Reading a nanobody interface on PncC

How does a protein take hold of a surface where charged side chains sit among small residues and exposed backbone? Water already satisfies the polar groups there, so a binder has to replace the hydrogen bonds it displaces. That is the problem at this site on the bacterial enzyme nicotinamide-nucleotide amidohydrolase PncC, and the binder is a nanobody (VHH). All structures and outcomes here are computed rather than measured, with each change judged from a predicted interface.

Target sequence: MNENSTQIIARLAALACEKQLKICTAESCTGGLIAKSFTELAGSSDWFECGFVTYSNQSKTEMIGVPESVIAEYGAVSEAVVNAMASGALRNSAADVAIAVTGVAGPAGGSDEKPVGTVWIGVASSHQQKASKYHFDGNREAIREAAMRRAIEDALVIIET

Starting nanobody: EVQLLESGGGLVQPGGSLRLSCAASGFSITWKDMSWVRQAPGKGPEWVSGINYDGSYIYYADSVQGRFTISRDNSKNTLYLQMNSLRAEDTAVYYCARVNARGGVFTPSNSTIASRGQGTLVTVSS

The predicted pose of the binder on its target:
Amino acid sequence: MNENSTQIIARLAALACEKQLKICTAESCTGGLIAKSFTELAGSSDWFECGFVTYSNQSKTEMIGVPESVIAEYGAVSEAVVNAMASGALRNSAADVAIAVTGVAGPAGGSDEKPVGTVWIGVASSHQQKASKYHFDGNREAIREAAMRRAIEDALVIIET
Amino acid sequence: EVQLLESGGGLVQPGGSLRLSCAASGFSITWKDMSWVRQAPGKGPEWVSGINYDGSYIYYADSVQGRFTISRDNSKNTLYLQMNSLRAEDTAVYYCARVNARGGVFTPSNSTIASRGQGTLVTVSS
């Protein structure tokens, strides 16, 4: 984990502890990278509740209740699915804030509508829910790392307001 | 520390009413599906009522339908059970529970207790 990622995770940890919030993740294209990176920090059990790695479409439904019809209609890489992943993670844990990520990390799997590097990031809390679409450059590793950093930044914004 | 704290139990005569409260602390109930479960002396646990995270789906056991009302106030982080027309067979320890509903639809048959409080005793006797 690089120095910038360590710093932003430390900011999130401090803010979550200050506000007495527990955070969970629902990861698809990042494959558990966010949860892994959170647990590298000492004391992560004080603020990190759990992570769901819902890599397959079926697991999104079975683990955290993303409706099959929403996946069929909008695709796994979509605003509707990332919002359902975030709210589903909250419904199936004791967490106060959920960070959800779904996208096309490559090198294959892109389309004209959703090229490689397309990532939806959703954050949900008791007060609000927001999803944003991003495009990240680079190889699979670079896309996954950028998605993690942006997801943490989006979570900071939601928790700070 | 994640806690569910039930209150409002007591001794009441048949036909009477009680209102149970469940205060959650350490987490918000806003996105959580919630239930009341009871356990009578010498018996196994019995599901009583459930309410999904936004209150759009509410379910009751046949034994309490029409007499009990579940409600939630997410702004106060509290779940309620209004119990009217109480009967001797309603005597039990009542537990508030956070439940998981895998598959995305909250129903009594697809939910499991994730955590519960210590309970509050309701005794219905003359």
């Amino acid at each position: 984990m690089n120095e910038n990622s360590t710093q932003i995770i430390a900011r999130l940890a401090a803010l979550a502890c200050e506000k007495q919030l527990k955070i969970c993740t629902a990861e698809s294209c990042t494959g558990g990278l966010i949860a892994k990176s959170f647990t590298e920090l000492a004391g992560s059990s004080d603020w990190f509740e759990c992570g769901f790695v819902t890599y397959s479409n079926q697991s999104k439904t079975e683990m955290i209740g993303v409706p099959e019809s929403v996946i069929a209609e909008y695709g796994a890489v979509s605003e509707a699915v990332v919002n359902a992943m975030a709210s589903g993670a909250l419904r199936n844990s004791a967490a106060d804030v959920a960070i959800a990520v779904t996208g096309v990390a490559g090198p294959a799997g892109g389309s004209d509508e959703k090229p490689v590097g397309t990532v939806w990031i959703g954050v949900a809390s008791s007060h609000q829910q927001k999803a944003s679409k991003y495009h990240f450059d680079g190889n699979r590793e670079a896309i996954r790392e950028a998605a993690m950093r942006r997801a943490i930044e989006d979570a900071l914004v939601i928790i700070e307001t | 520390e994640v806690q569910l704290l039930e209150s409002g139990g007591g001794l009441v005569q048949p036909g009477g009413s009680l209102r149970l409260s469940c205060a959650a602390s350490g987490f918000s109930i806003t996105w959580k599906d919630m239930s009341w479960v009871r356990q009578a002396p010498g018996k196994g646990p019995e599901w009583v009522s459930g309410i999904n995270y936004d209150g759009s789906y509410i379910y009751y056991a046949d034994s309490v339908q029409g007499r009990f009302t579940i409600s939630r106030d997410n702004s106060k982080n509290t779940l309620y059970l209004q119990m009217n027309s109480l009967r001797a067979e309603d005597t039990a320890v009542y537990y508030c529970a956070r439940v998981n509903a895998r598959g995305g639809v909250f129903t009594p048959s697809n939910s499991t207790i994730a955590s519960r409080g210590q309970g509050t005793l309701v005794t219905v006797s003359s």

Residues are numbered sequentially along each chain, not by an antibody scheme. The target presents T61, E62, L90, R91 and N92 on helices, and G65, S93, A94, A95, S125 and S126 on loops. The nanobody meets them with its binding loops, CDR1, CDR2 and CDR3. Each variant is compared with the parent sequence, meaning the best design so far.

Q: In CDR3, binder A101 only grazes target N92. Would changing A to T at position 101 strengthen the binder's grip?

A: Yes, predicted binding is stronger, and T101 enters the parent sequence. The threonine lies lightly against target R91 as well as N92. Such faint contacts explain little, though its branched side chain may help steady the loop.

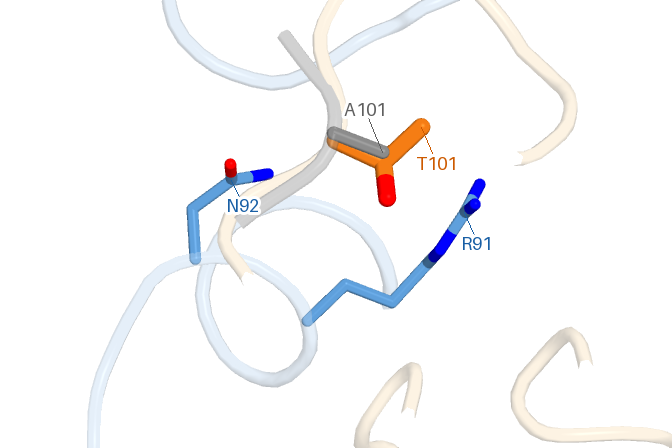
A to T at position 101 beside target R91 and N92, with the old side chain gray, the new one orange and target residues blue. Only one of the repeated predictions is pictured each time, with dashes for its possible hydrogen bonds; some don't hold up in repeat predictions, and the text doesn't count them.

Q: Binder T30, in CDR1, rests against target S126. True or false: T to V at position 30 would cost the binder some of its binding.

A: False; binding is predicted to hold at about the same level, and the parent keeps T30. Valine rests against S126 too. It has threonine's shape with a methyl in place of the hydroxyl, which suggests that the hydroxyl adds little here.

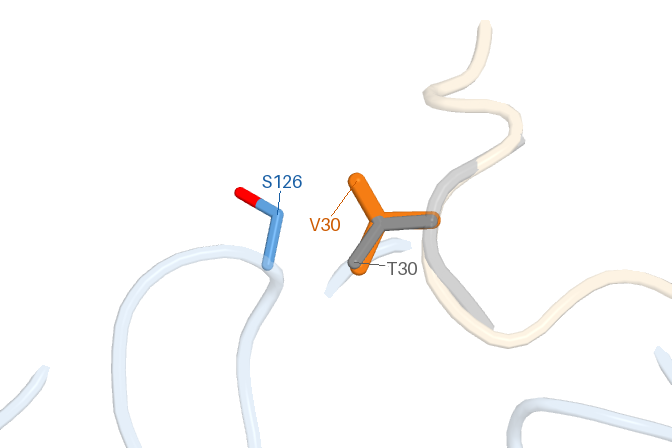
T to V at position 30, with target S126.

Q: Binder G103, in CDR3, brushes target T61 and G65. Were the binder to carry G to F at position 103, how would it fare relative to the parent sequence?

A: Likely better, by the prediction, and F103 is carried forward. It lies against target E62, and their backbones share a hydrogen bond. Glycine is very flexible, so adding a side chain may settle the loop into a shape that suits this pairing.

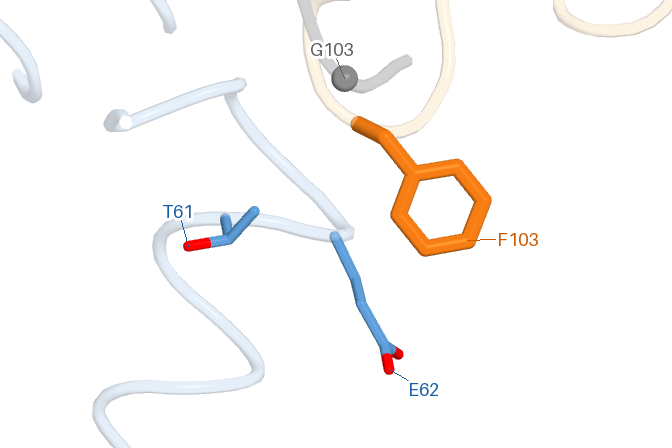
G to F at position 103, with target T61 and E62.

Q: Binder V99, in CDR3, makes only glancing contact with target R91. Would V to Y at position 99 tighten the grip?

A: No, the predicted grip is far weaker, and V99 stays. The variant has no reliable placement on the target, so its contacts cannot be read. Perhaps the large ring disturbs the packing at the base of CDR3.

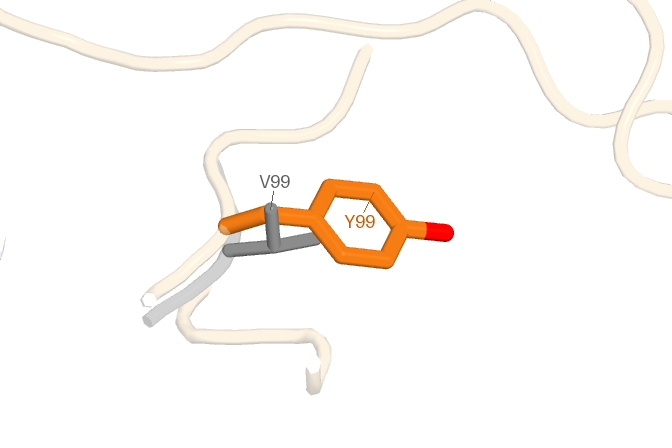
V to Y at position 99, with no target residue near enough to draw.

Q: Binder F103 leans on target E62 and pairs with its backbone. True or false: F to N at position 103 would sacrifice some binding.

A: False; modelled binding is about the same, and the parent keeps F103. Asparagine preserves both the backbone hydrogen bond and the packing against E62. Since such different side chains perform alike, the advantage over glycine probably owes more to backbone shape than to an aromatic ring.

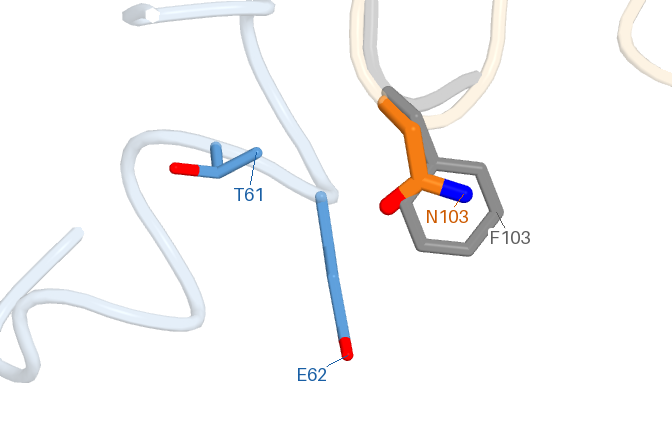
F to N at position 103, with target T61 and E62.

Q: Binder G104, in CDR3, skims target T61, G65 and R91. With G to E at position 104, how would the binder compare with its parent?

A: It is predicted to do far worse, so G104 remains. No dependable bound arrangement emerges. A negative charge near R91 might look attractive, but the loop may lack room for a side chain here, or need a bend that glycine adopts most easily.

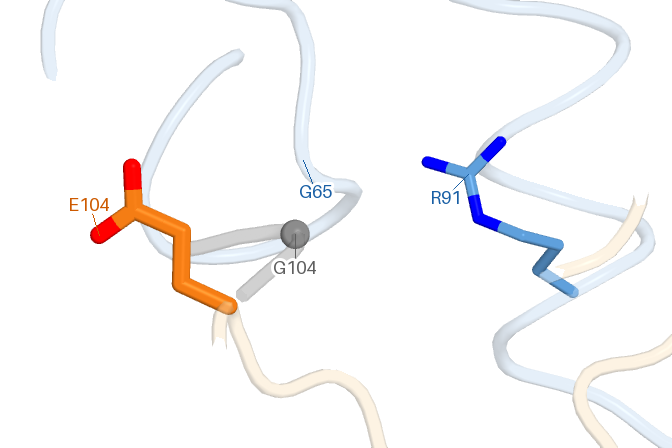
G to E at position 104, with target G65 and R91.

Q: In CDR1, binder W31 lies against target S87 and L90 and forms a hydrogen bond to the backbone of S125. Would W to L at position 31 strengthen the binder's hold?

A: Yes, computed binding improves, and L31 joins the parent sequence. Leucine gives up those contacts and sits against target S126, while over in CDR3, binder R102 gains a salt bridge with target E62. The smaller side chain may let the nanobody seat itself differently, so the benefit could arise away from the change itself.

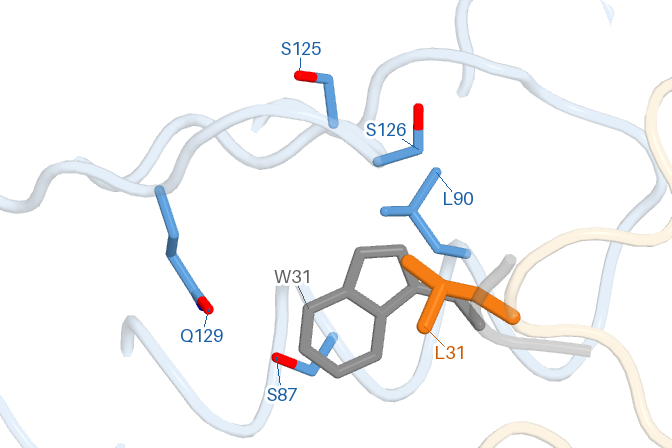
W to L at position 31, with target S87, L90, S125 and S126.

Q: In the current parent, the backbone of binder G104 forms a hydrogen bond to target R91. True or false: G to Q at position 104 would cost some binding.

A: True, the predicted loss is large, and G104 is kept. The variant cannot be placed with confidence. Neutral glutamine fares poorly just as glutamate does, which points to crowding or backbone geometry more than to charge.

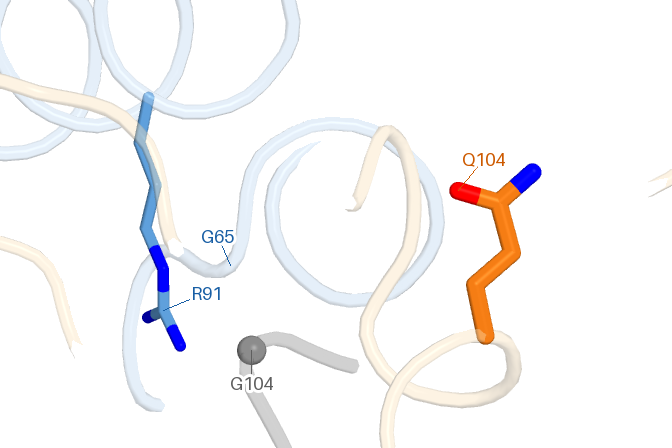
G to Q at position 104, overlaid on the earlier design's pose, with target G65 and R91.

Q: Binder F27, in CDR1, presses against target A94. Were the binder to carry F to Y at position 27, how would it fare?

A: Likely far worse than the parent, according to the prediction, so F27 stays. Tyrosine still meets A94, and the contacts do not explain the drop. One possibility is that its added hydroxyl is buried without a partner.

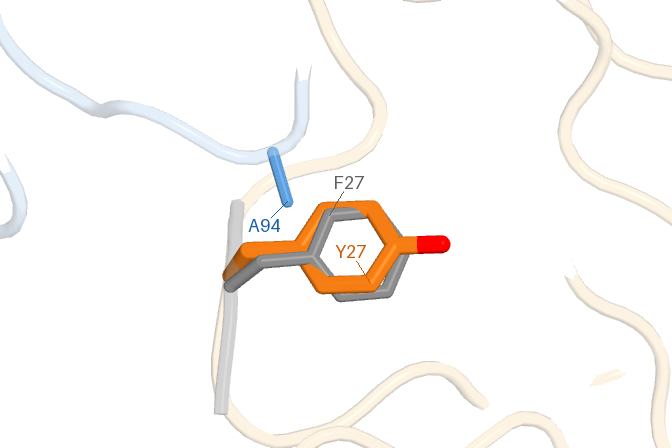
F to Y at position 27, with target A94.

Q: Binder F106, in CDR3, just reaches target R91. Would F to K at position 106 give a firmer grip?

A: No, the modelled grip weakens sharply, and F106 is retained. There is no trustworthy complex to inspect. Lysine would bring a positive charge near R91 and remove a ring that may support the loop, and either could matter.

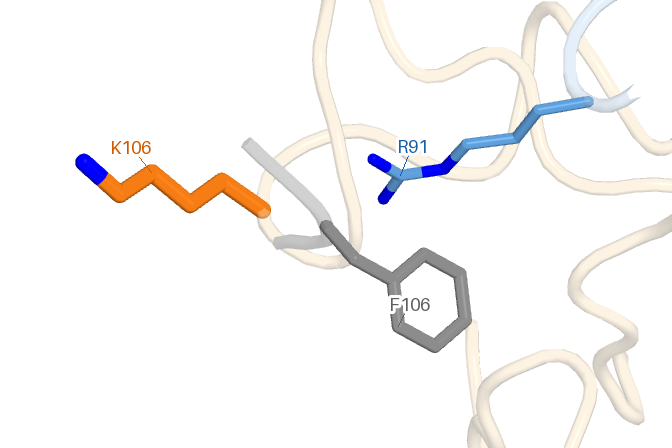
F to K at position 106, overlaid on the earlier design's pose, with target R91.

Q: In CDR2, binder Y53 lies against target R91. True or false: Y to E at position 53 would give up some binding.

A: True, predicted binding falls a long way, and the parent keeps Y53. Glutamate could in principle pair with arginine, but the variant finds no convincing position on the target. Binder D33 already forms a salt bridge with R91, so another acid may be a poor trade for the broad face of a ring.

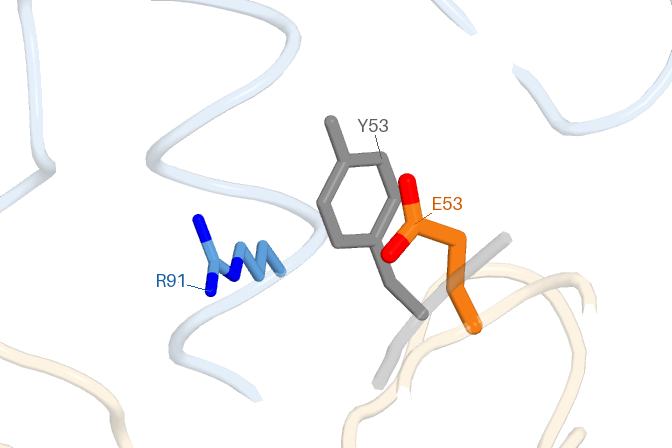
Y to E at position 53, overlaid on the earlier design's pose, with target R91.

Q: Binder L31 sits against target S126. How would a variant with L to Y at position 31 fare relative to the parent sequence?

A: It is expected to fare far worse, and L31 remains. Its placement on the target is uncertain. A rigid ring may undo the seating that leucine allows, but size cannot be the whole story, because the still larger tryptophan is accommodated in the starting design.

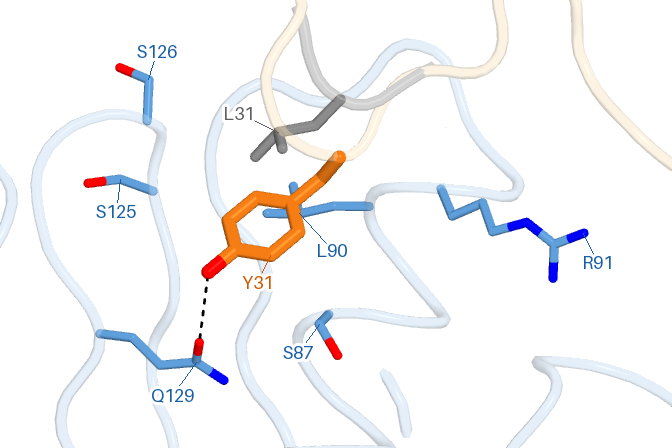
L to Y at position 31, with target S87, L90, R91, S125 and S126.

Q: The ring of binder Y53 is a packing partner for target R91. Would Y to I at position 53 strengthen the grip?

A: No, the computed grip is much weaker, so Y53 stays. The prediction yields no reliable complex. With both an acid and a branched hydrophobic residue falling short, this position seems to need something particular to tyrosine, plausibly a flat ring beside the arginine.

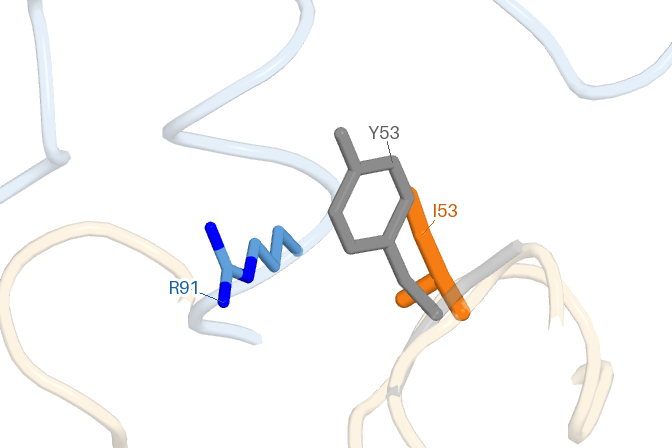
Y to I at position 53, overlaid on the earlier design's pose, with target R91.

Q: Binder V99 has only marginal contact with target R91. True or false: V to L at position 99 would cost the binder some binding.

A: True, modelled binding drops steeply, and V99 is kept. The bound arrangement is too uncertain to interpret. Leucine and tyrosine are both larger than valine and lack its branch next to the backbone, so a compact, branched residue may be what supports CDR3.

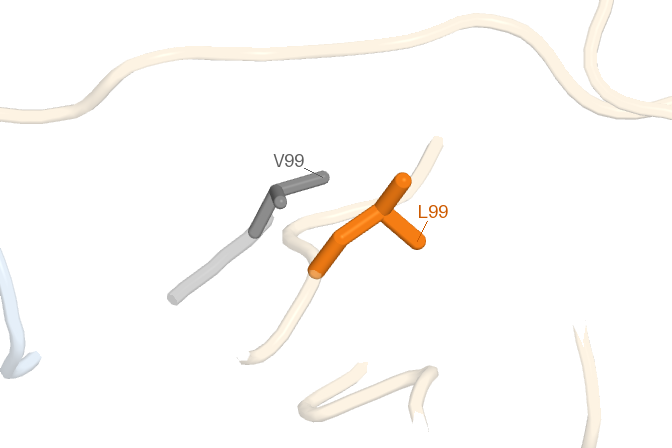
V to L at position 99, overlaid on the earlier design's pose, with no target residue near enough to draw.

Q: In CDR1, binder K32 forms hydrogen bonds to the backbone of target L90, S93 and A95, and rests on A94. Were the binder to carry K to T at position 32, how would it compare with the parent?

A: The prediction puts it far behind, and K32 stays. No credible bound position is found. Lysine's long side chain can deliver a positive charge to backbone carbonyls where the target helix gives way to a loop, whereas threonine is uncharged and probably too short to reach them.

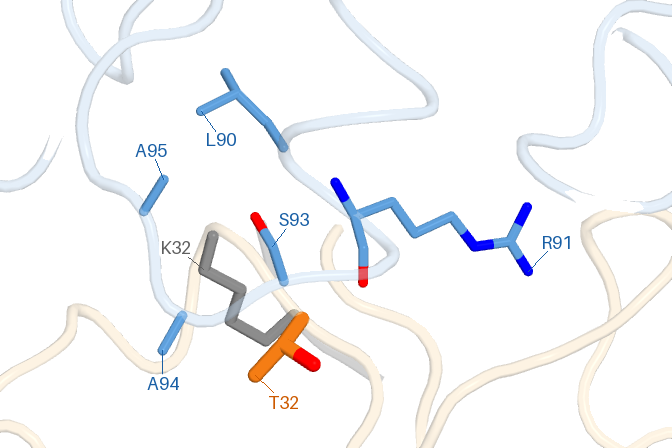
K to T at position 32, overlaid on the earlier design's pose, with target L90, R91, S93, A94 and A95.

The best design overall carries A to T at position 101, G to F at position 103 and W to L at position 31. It is predicted to bind far better than the starting nanobody, and its interface is modelled with confidence.

Final nanobody: EVQLLESGGGLVQPGGSLRLSCAASGFSITLKDMSWVRQAPGKGPEWVSGINYDGSYIYYADSVQGRFTISRDNSKNTLYLQMNSLRAEDTAVYYCARVNTRFGVFTPSNSTIASRGQGTLVTVSS

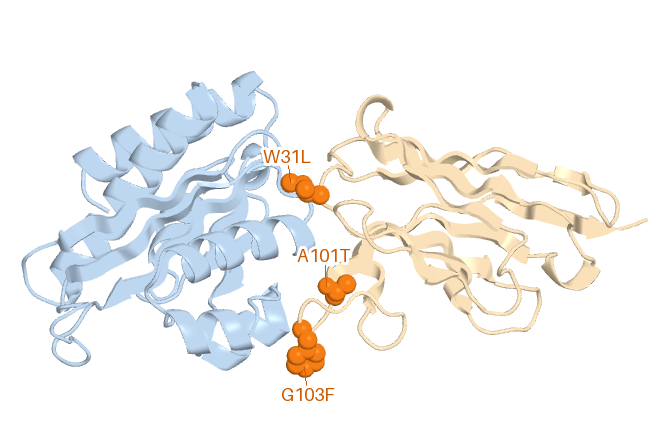
The whole final complex, with the target pale blue, the binder pale orange and the side chains that differ from the start as orange spheres.

What does this target want from a binder? The predictions favor a close fit around target residues L90 to A95. Binder K32 and R98 offer long, positive side chains to the backbone there, while F27 covers target A94. Binder D33 and Y53 meet target R91 with an acid and an aromatic ring, and binder N100 rests on target N92. The roles of D33, R98 and N100 are read from modelled contacts alone, since no variant alters them.

In CDR3, the predictions favor a loop that puts its own backbone to work, with hydrogen bonds from T101 to target N92, from F103 to target E62 and from G104 to target R91. Binder R102 adds a salt bridge to E62, and asparagine serves about as well as phenylalanine at position 103. Beside target S126, the favored residues are threonine or valine at binder position 30 and leucine, ahead of tryptophan or tyrosine, at 31.

The changes to avoid, on these predictions, are adding a hydroxyl to binder F27, shortening K32 to threonine, removing the ring of Y53, enlarging V99, giving G104 a side chain and replacing F106 with lysine. Even residues that scarcely meet the target, such as V99 and F106, may hold the binder in the shape this site needs.